Designing a minibinder against the DH domain of yeast RHO1 GDP-GTP exchange protein 2

The target is the DH domain of RHO1 GDP-GTP exchange protein 2 from Saccharomyces cerevisiae. The site is a mostly helical surface, with adjoining loops, where charged and polar side chains lie among a few hydrophobic ones.

Target sequence: KRQEAIYEVYITEKNFVKSLEITRDTFMKTLAETNIISADIRKNFIKHVFAHINDIYSVNRRFLKALTDRQRSSPVVRGIGDIVLRFIPFFEPFVSYVASRPYAKYLIETQRSVNPYFARFDDDMMSSSLRHGIDSFLSQGVSRPGRYMLLVKEIMKSTDPEKDKSDYEDLSKAMDALRDFMKRIDQA

The starting design is a 64-residue minibinder: MQDLIDVIRFLIDKYASPETEPVIKEAKRRLKKAIKDWEDGEDLDDVREALVQTKKLLARKIYQ

Nothing here is measured; every structure and every effect on binding is a prediction.

At the start, binder helix 1 lays V7, F10, K14 and Y15 along the target stretch from R120 to L130. Helix 3 runs past target residues E21 to T34, and in the binder's tail Y63 sits among target I36, R120, F121 and D124. Each variant is compared with the parent sequence, meaning the best design so far. Substitutions are always in the binder.

A quick pass on V7N/Y63S predicts that it hurts binding badly. In the parent, V7 rests against target M125 and L130, while Y63 combines ring contacts with a hydrogen bond to target D124. The variant cannot be placed reliably on the target. Losing hydrophobic surface at both positions is a plausible cause.

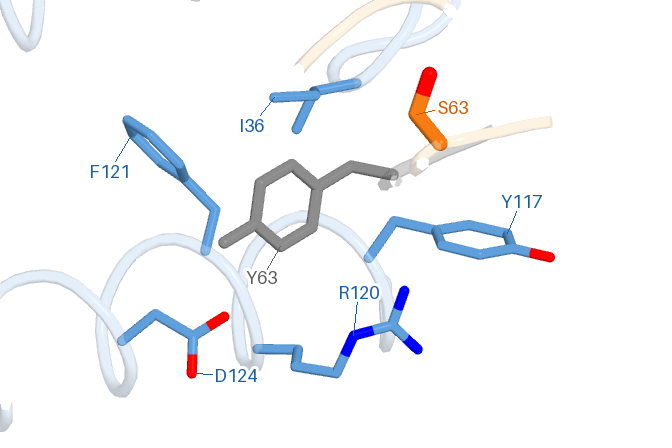
Y63S overlaid on the parent's pose near target I36, R120, F121 and D124, with the old side chain gray, the new one orange and target residues blue. The close-ups each come from a single predicted structure, whose polar contacts are dashed; the text follows the consensus of the predictions, so the two can differ.

The predicted affinity of I62Y/Q64L, set against the parent sequence, comes out far behind. I62 and Q64 use their backbones to hydrogen-bond with target R120 and Y117, respectively. New side chains could in principle keep those bonds, so perhaps these disturb how the tail sits, but there is no dependable model of the complex to check.

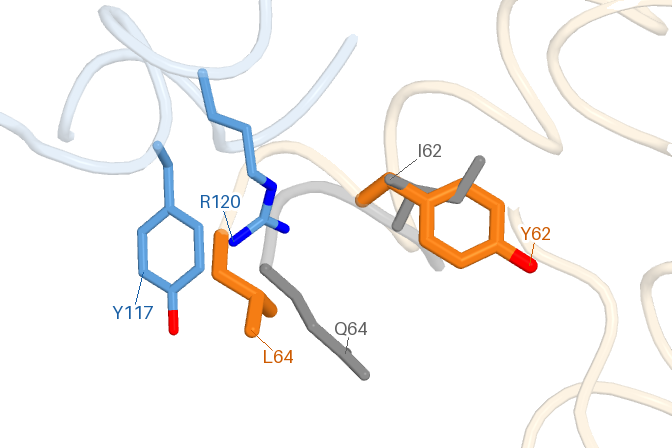
I62Y/Q64L overlaid on the parent's pose beside target Y117 and R120.

Introducing K14I/E49Q/K55L/K56A sharply decreases predicted affinity. In the parent, K14 and K56 form salt bridges with target D124 and E33, K55 hydrogen-bonds to target T30 and the D25 backbone, and E49 grazes target K29. The variant finds no convincing binding position, and with four charged side chains removed together, none can take the blame alone.

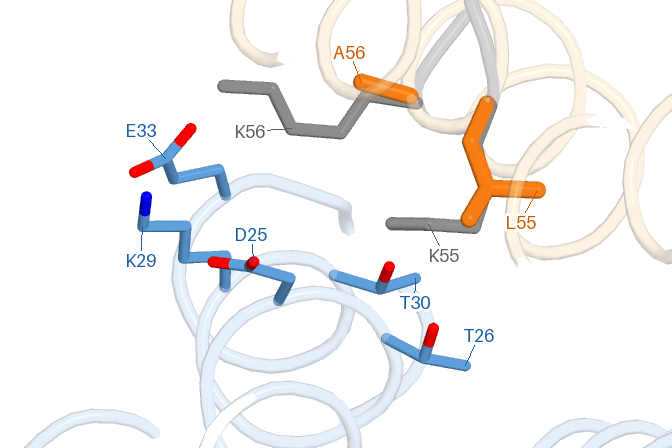
K55L/K56A overlaid on the parent's pose along target D25, T26, K29, T30 and E33.

Modelled next, L44E/V52I seems to help binding. Isoleucine meets target D25 and K29 just as valine does, and position 44 has no lasting contact in either form. Binder D3 loosens its contact with target I22, and binder R48 loses its salt bridge to target E21, so the contacts do not explain the gain. This variant becomes the parent sequence.

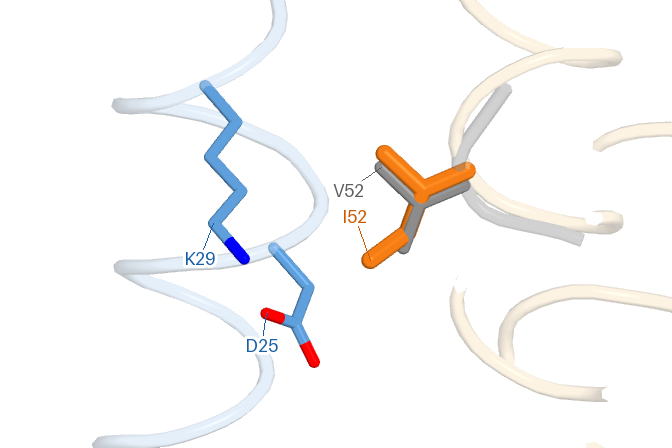
V52I beside target D25 and K29.

Against that parent, D3M/F10M/Y63L/Q64N comes out far behind in computed affinity. D3 and Q64 only brush the target at this stage, but F10 lies across target D124, S127 and S128, and Y63 still hydrogen-bonds to D124. No trustworthy complex emerges. The loss of both aromatic rings is the likeliest explanation.

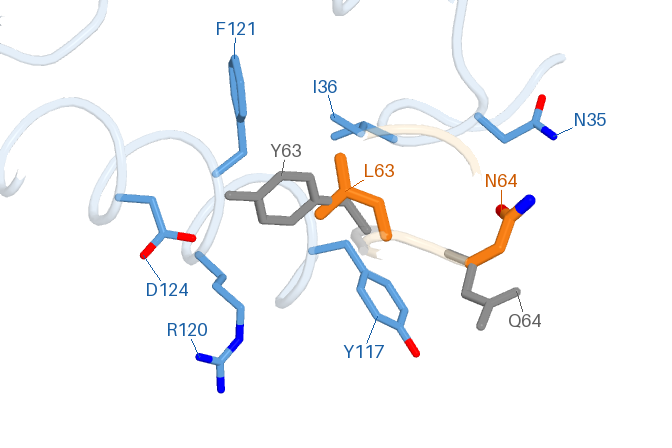
Y63L/Q64N overlaid on the parent's pose near target I36, Y117, R120, F121 and D124.

Putting R48W/A59I into the binder greatly decreases its expected affinity. Tryptophan leans on target D25, which arginine only skims in this parent, and isoleucine engages target T30, T34 and I36, where alanine has little reach. Elsewhere, binder I52, K55 and Y63 lose close contact with target K29, T26 and D124, respectively. The added bulk may unsettle the neighboring interface.

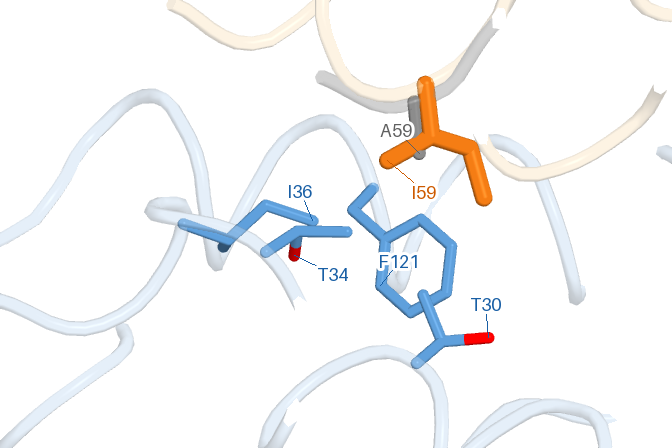
A59I among target T30, T34, I36 and F121.

A quick look at L11I/R48N predicts serious harm to binding. Position 11 grazes target M125 before and after, while position 48 goes from faint contact with target R24 and D25 to D25 alone. Such small shifts do not account for the drop, though arginine's charge may matter near the target's acidic E21 and D25.

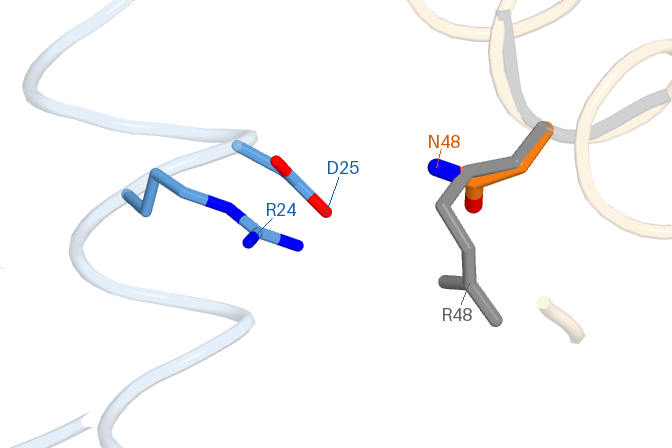
R48N beside target R24 and D25.

The modelled affinity of A16E/K56I comes out ahead of the parent's. Position 16, in a loop, makes no consistent contact either way. Isoleucine at 56 keeps lysine's contact with target E33, and binder Q53 gains a hydrogen bond to that glutamate. This suggests that a hydrocarbon side chain is enough at 56, though neither substitution is tested alone. Both are carried forward.

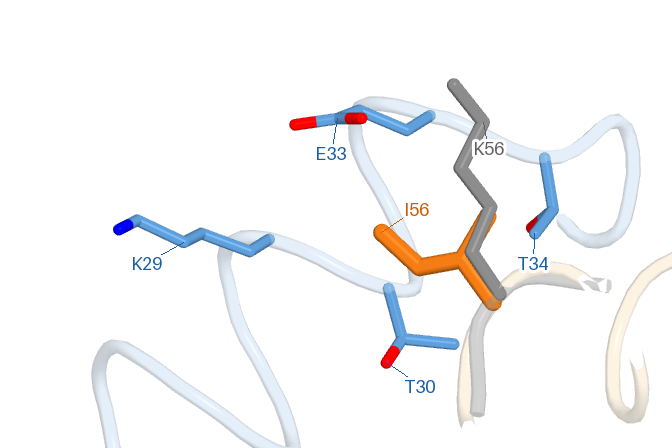
K56I near target K29, T30, E33 and T34.

Introducing F10L/Y63W lowers predicted affinity by a wide margin. Leucine keeps only target S128 of phenylalanine's partners. Tryptophan touches target I36, Y117 and F121 but gives up R120 and D124, probably in part because it lacks tyrosine's hydroxyl. Binder D6 gains a hydrogen bond to target S129, while binder Q53 and Q64 lose theirs to target E33 and Y117.

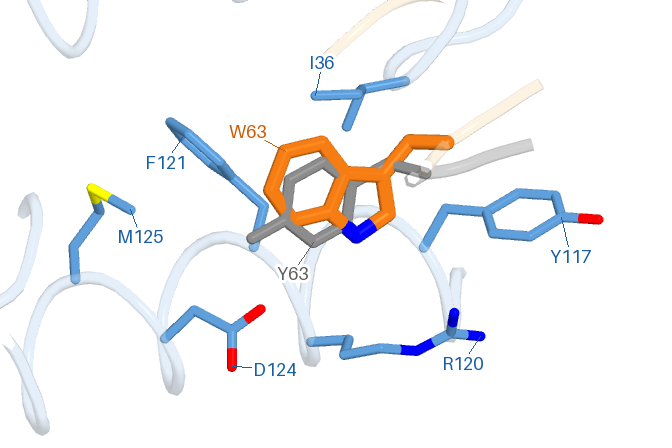
Y63W among target I36, Y117, R120, F121 and D124.

In the predictions, M1P/I24V/I52T/K55L seems to help binding. Binder positions 1 and 24 make no stable contact, and threonine at 52 stays against target D25 and K29, polar neighbors that may suit it. Leucine at 55 keeps target T26 while giving up lysine's hydrogen bonds. Binder L11 and R48 now settle against target M125 and E21, and binder D45 forms a salt bridge with target R61. The benefit may lie in this overall seating, and all four substitutions enter the parent sequence.

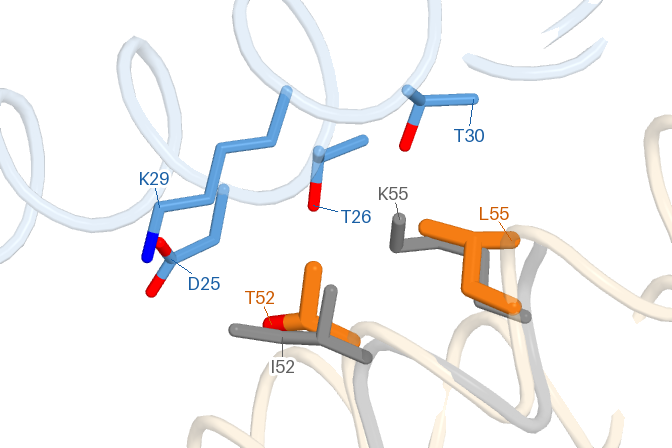
K55L and I52T along target D25, T26, K29 and T30.

Set against the new parent, D45E/A59F comes out about even in predicted affinity. Phenylalanine reaches well beyond alanine to meet target T30, I36, F121 and M125. Position 45 trades its salt bridge from target R61 to R24, but approaches the like-charged target E21. Binder L11 and R48 lose their new contacts, so gains and losses may cancel. The parent stays.

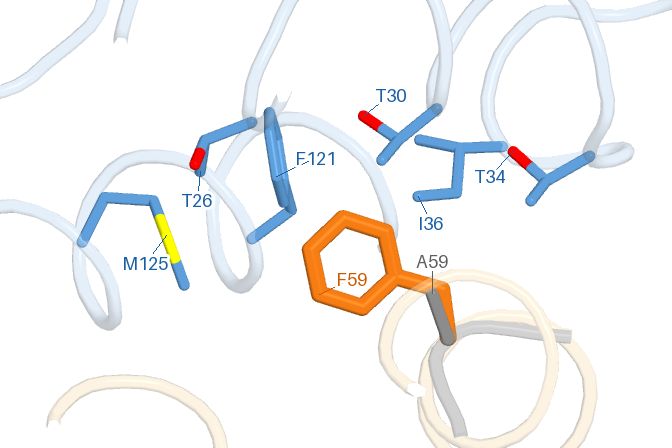
A59F among target T30, I36, F121 and M125.

Adding F10M/L55H decreases the binder's computed affinity. Histidine keeps target T26 and adds a hydrogen bond to target T30. Methionine holds target D124 and S128 but misses S127, and binder L11 slips from target M125. A flexible chain may cover this patch less well than a flat ring, though histidine could share the blame.

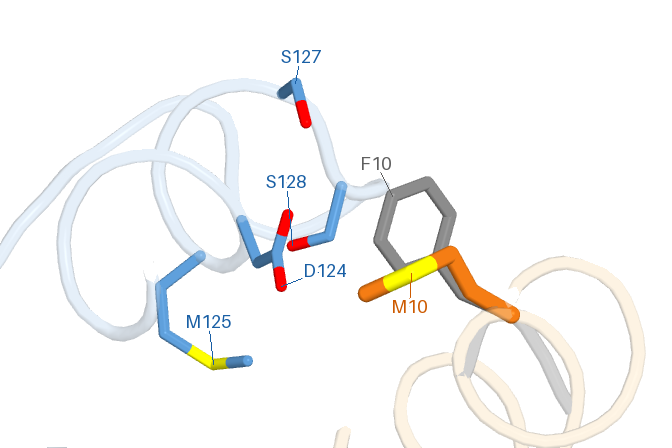
F10M near target D124, M125, S127 and S128.

A quick pass on D3A/D6E suggests that it hurts predicted binding. Alanine still touches target I22, and the longer glutamate turns a glancing contact with target S129 into a hydrogen bond. Binder Y63 gains target Y117, but binder T52, I56 and Y63 fit less closely against target D25, T30 and D124, respectively. Those losses may outweigh the new bond.

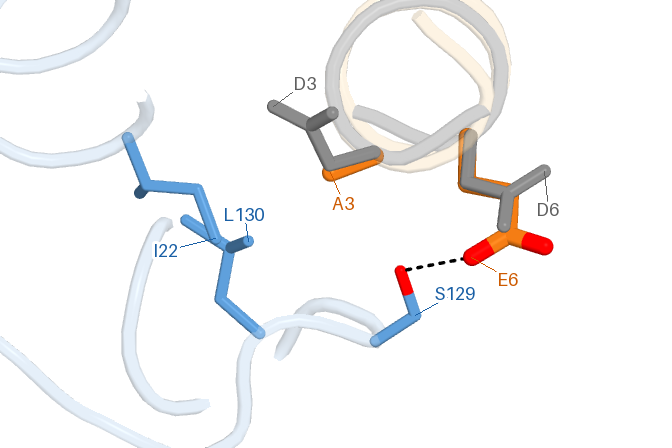
D3A/D6E near target I22, S129 and L130.

The expected affinity of V7T/I56R comes out roughly level with the parent's. Threonine keeps target M125 but loses L130. Arginine gives up target T30 and forms a salt bridge with E33, while binder E44 moves close to the similarly charged target E21. The salt bridge may offset these costs, and the variant is not kept.

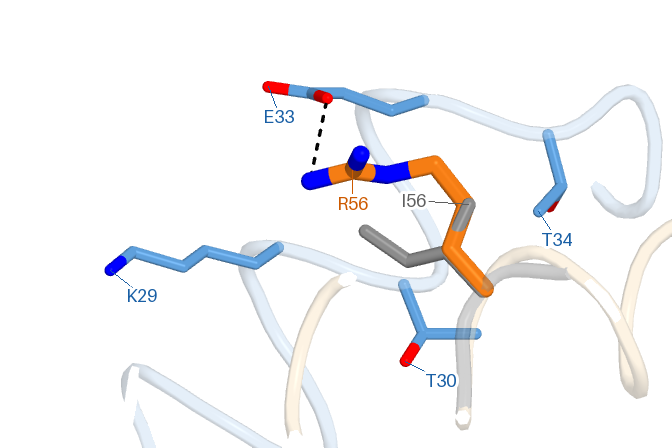
I56R near target K29, T30, E33 and T34.

Introducing W38R/T52I leaves predicted affinity essentially unchanged. Position 38 has no regular partner on the target, and isoleucine meets target D25 and K29 as threonine does. Binder R48 gains contact with target D25, but binder D45 and E49 lose salt bridges to target R61 and K29, and binder I56 leaves target T30. Position 52 appears to accept either residue, and the parent is retained.

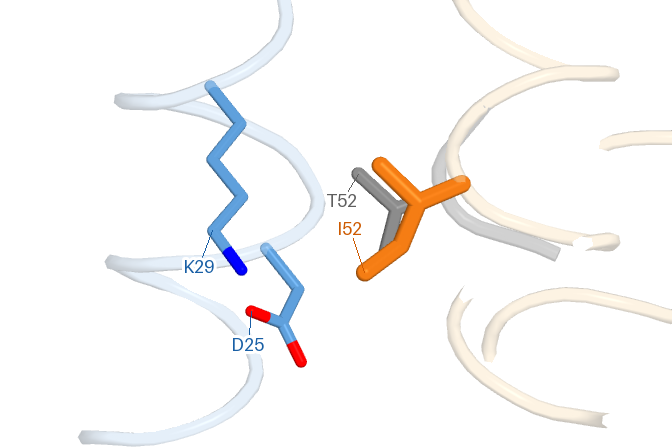
T52I beside target D25 and K29.

The best design overall carries M1P/A16E/I24V/L44E/V52T/K55L/K56I relative to the start. It is predicted to bind far better than the starting design, and its interface is modelled with confidence.

Final sequence: PQDLIDVIRFLIDKYESPETEPVVKEAKRRLKKAIKDWEDGEDEDDVREALTQTLILLARKIYQ

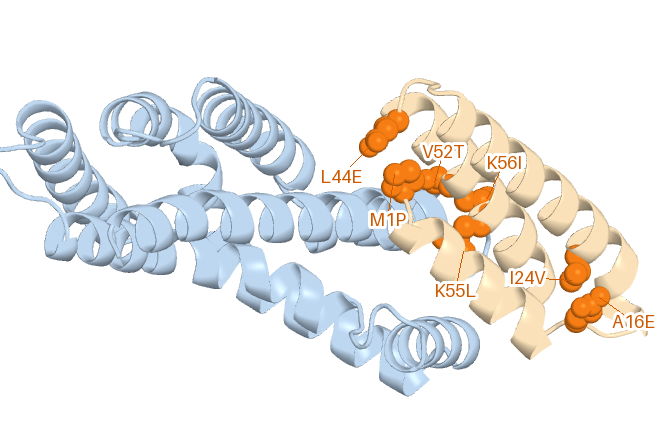
The final complex, with the target pale blue, the binder pale orange and side chains that differ from the start as orange spheres.

Because substitutions always come in groups here, each position's preference is an inference. The predictions favor phenylalanine at binder position 10, across target D124, S127 and S128, and tyrosine at 63, which both meets the target's hydrophobic I36 and F121 and hydrogen-bonds to D124. Binder K14 and Y15 add polar bonds to that same aspartate, while binder V7 and L11 cover target M125.

On helix 3, the predictions favor arginine at 48 near target E21 and D25, a beta-branched threonine or isoleucine at 52, and aliphatic side chains at 55 and 56 against target T26, T30 and E33. Arginine at 56 and phenylalanine at 59 appear tolerable. They argue against replacing binder F10, R48 or Y63, changing binder I62 and Q64 together, or adding a local contact that loosens the rest of the interface.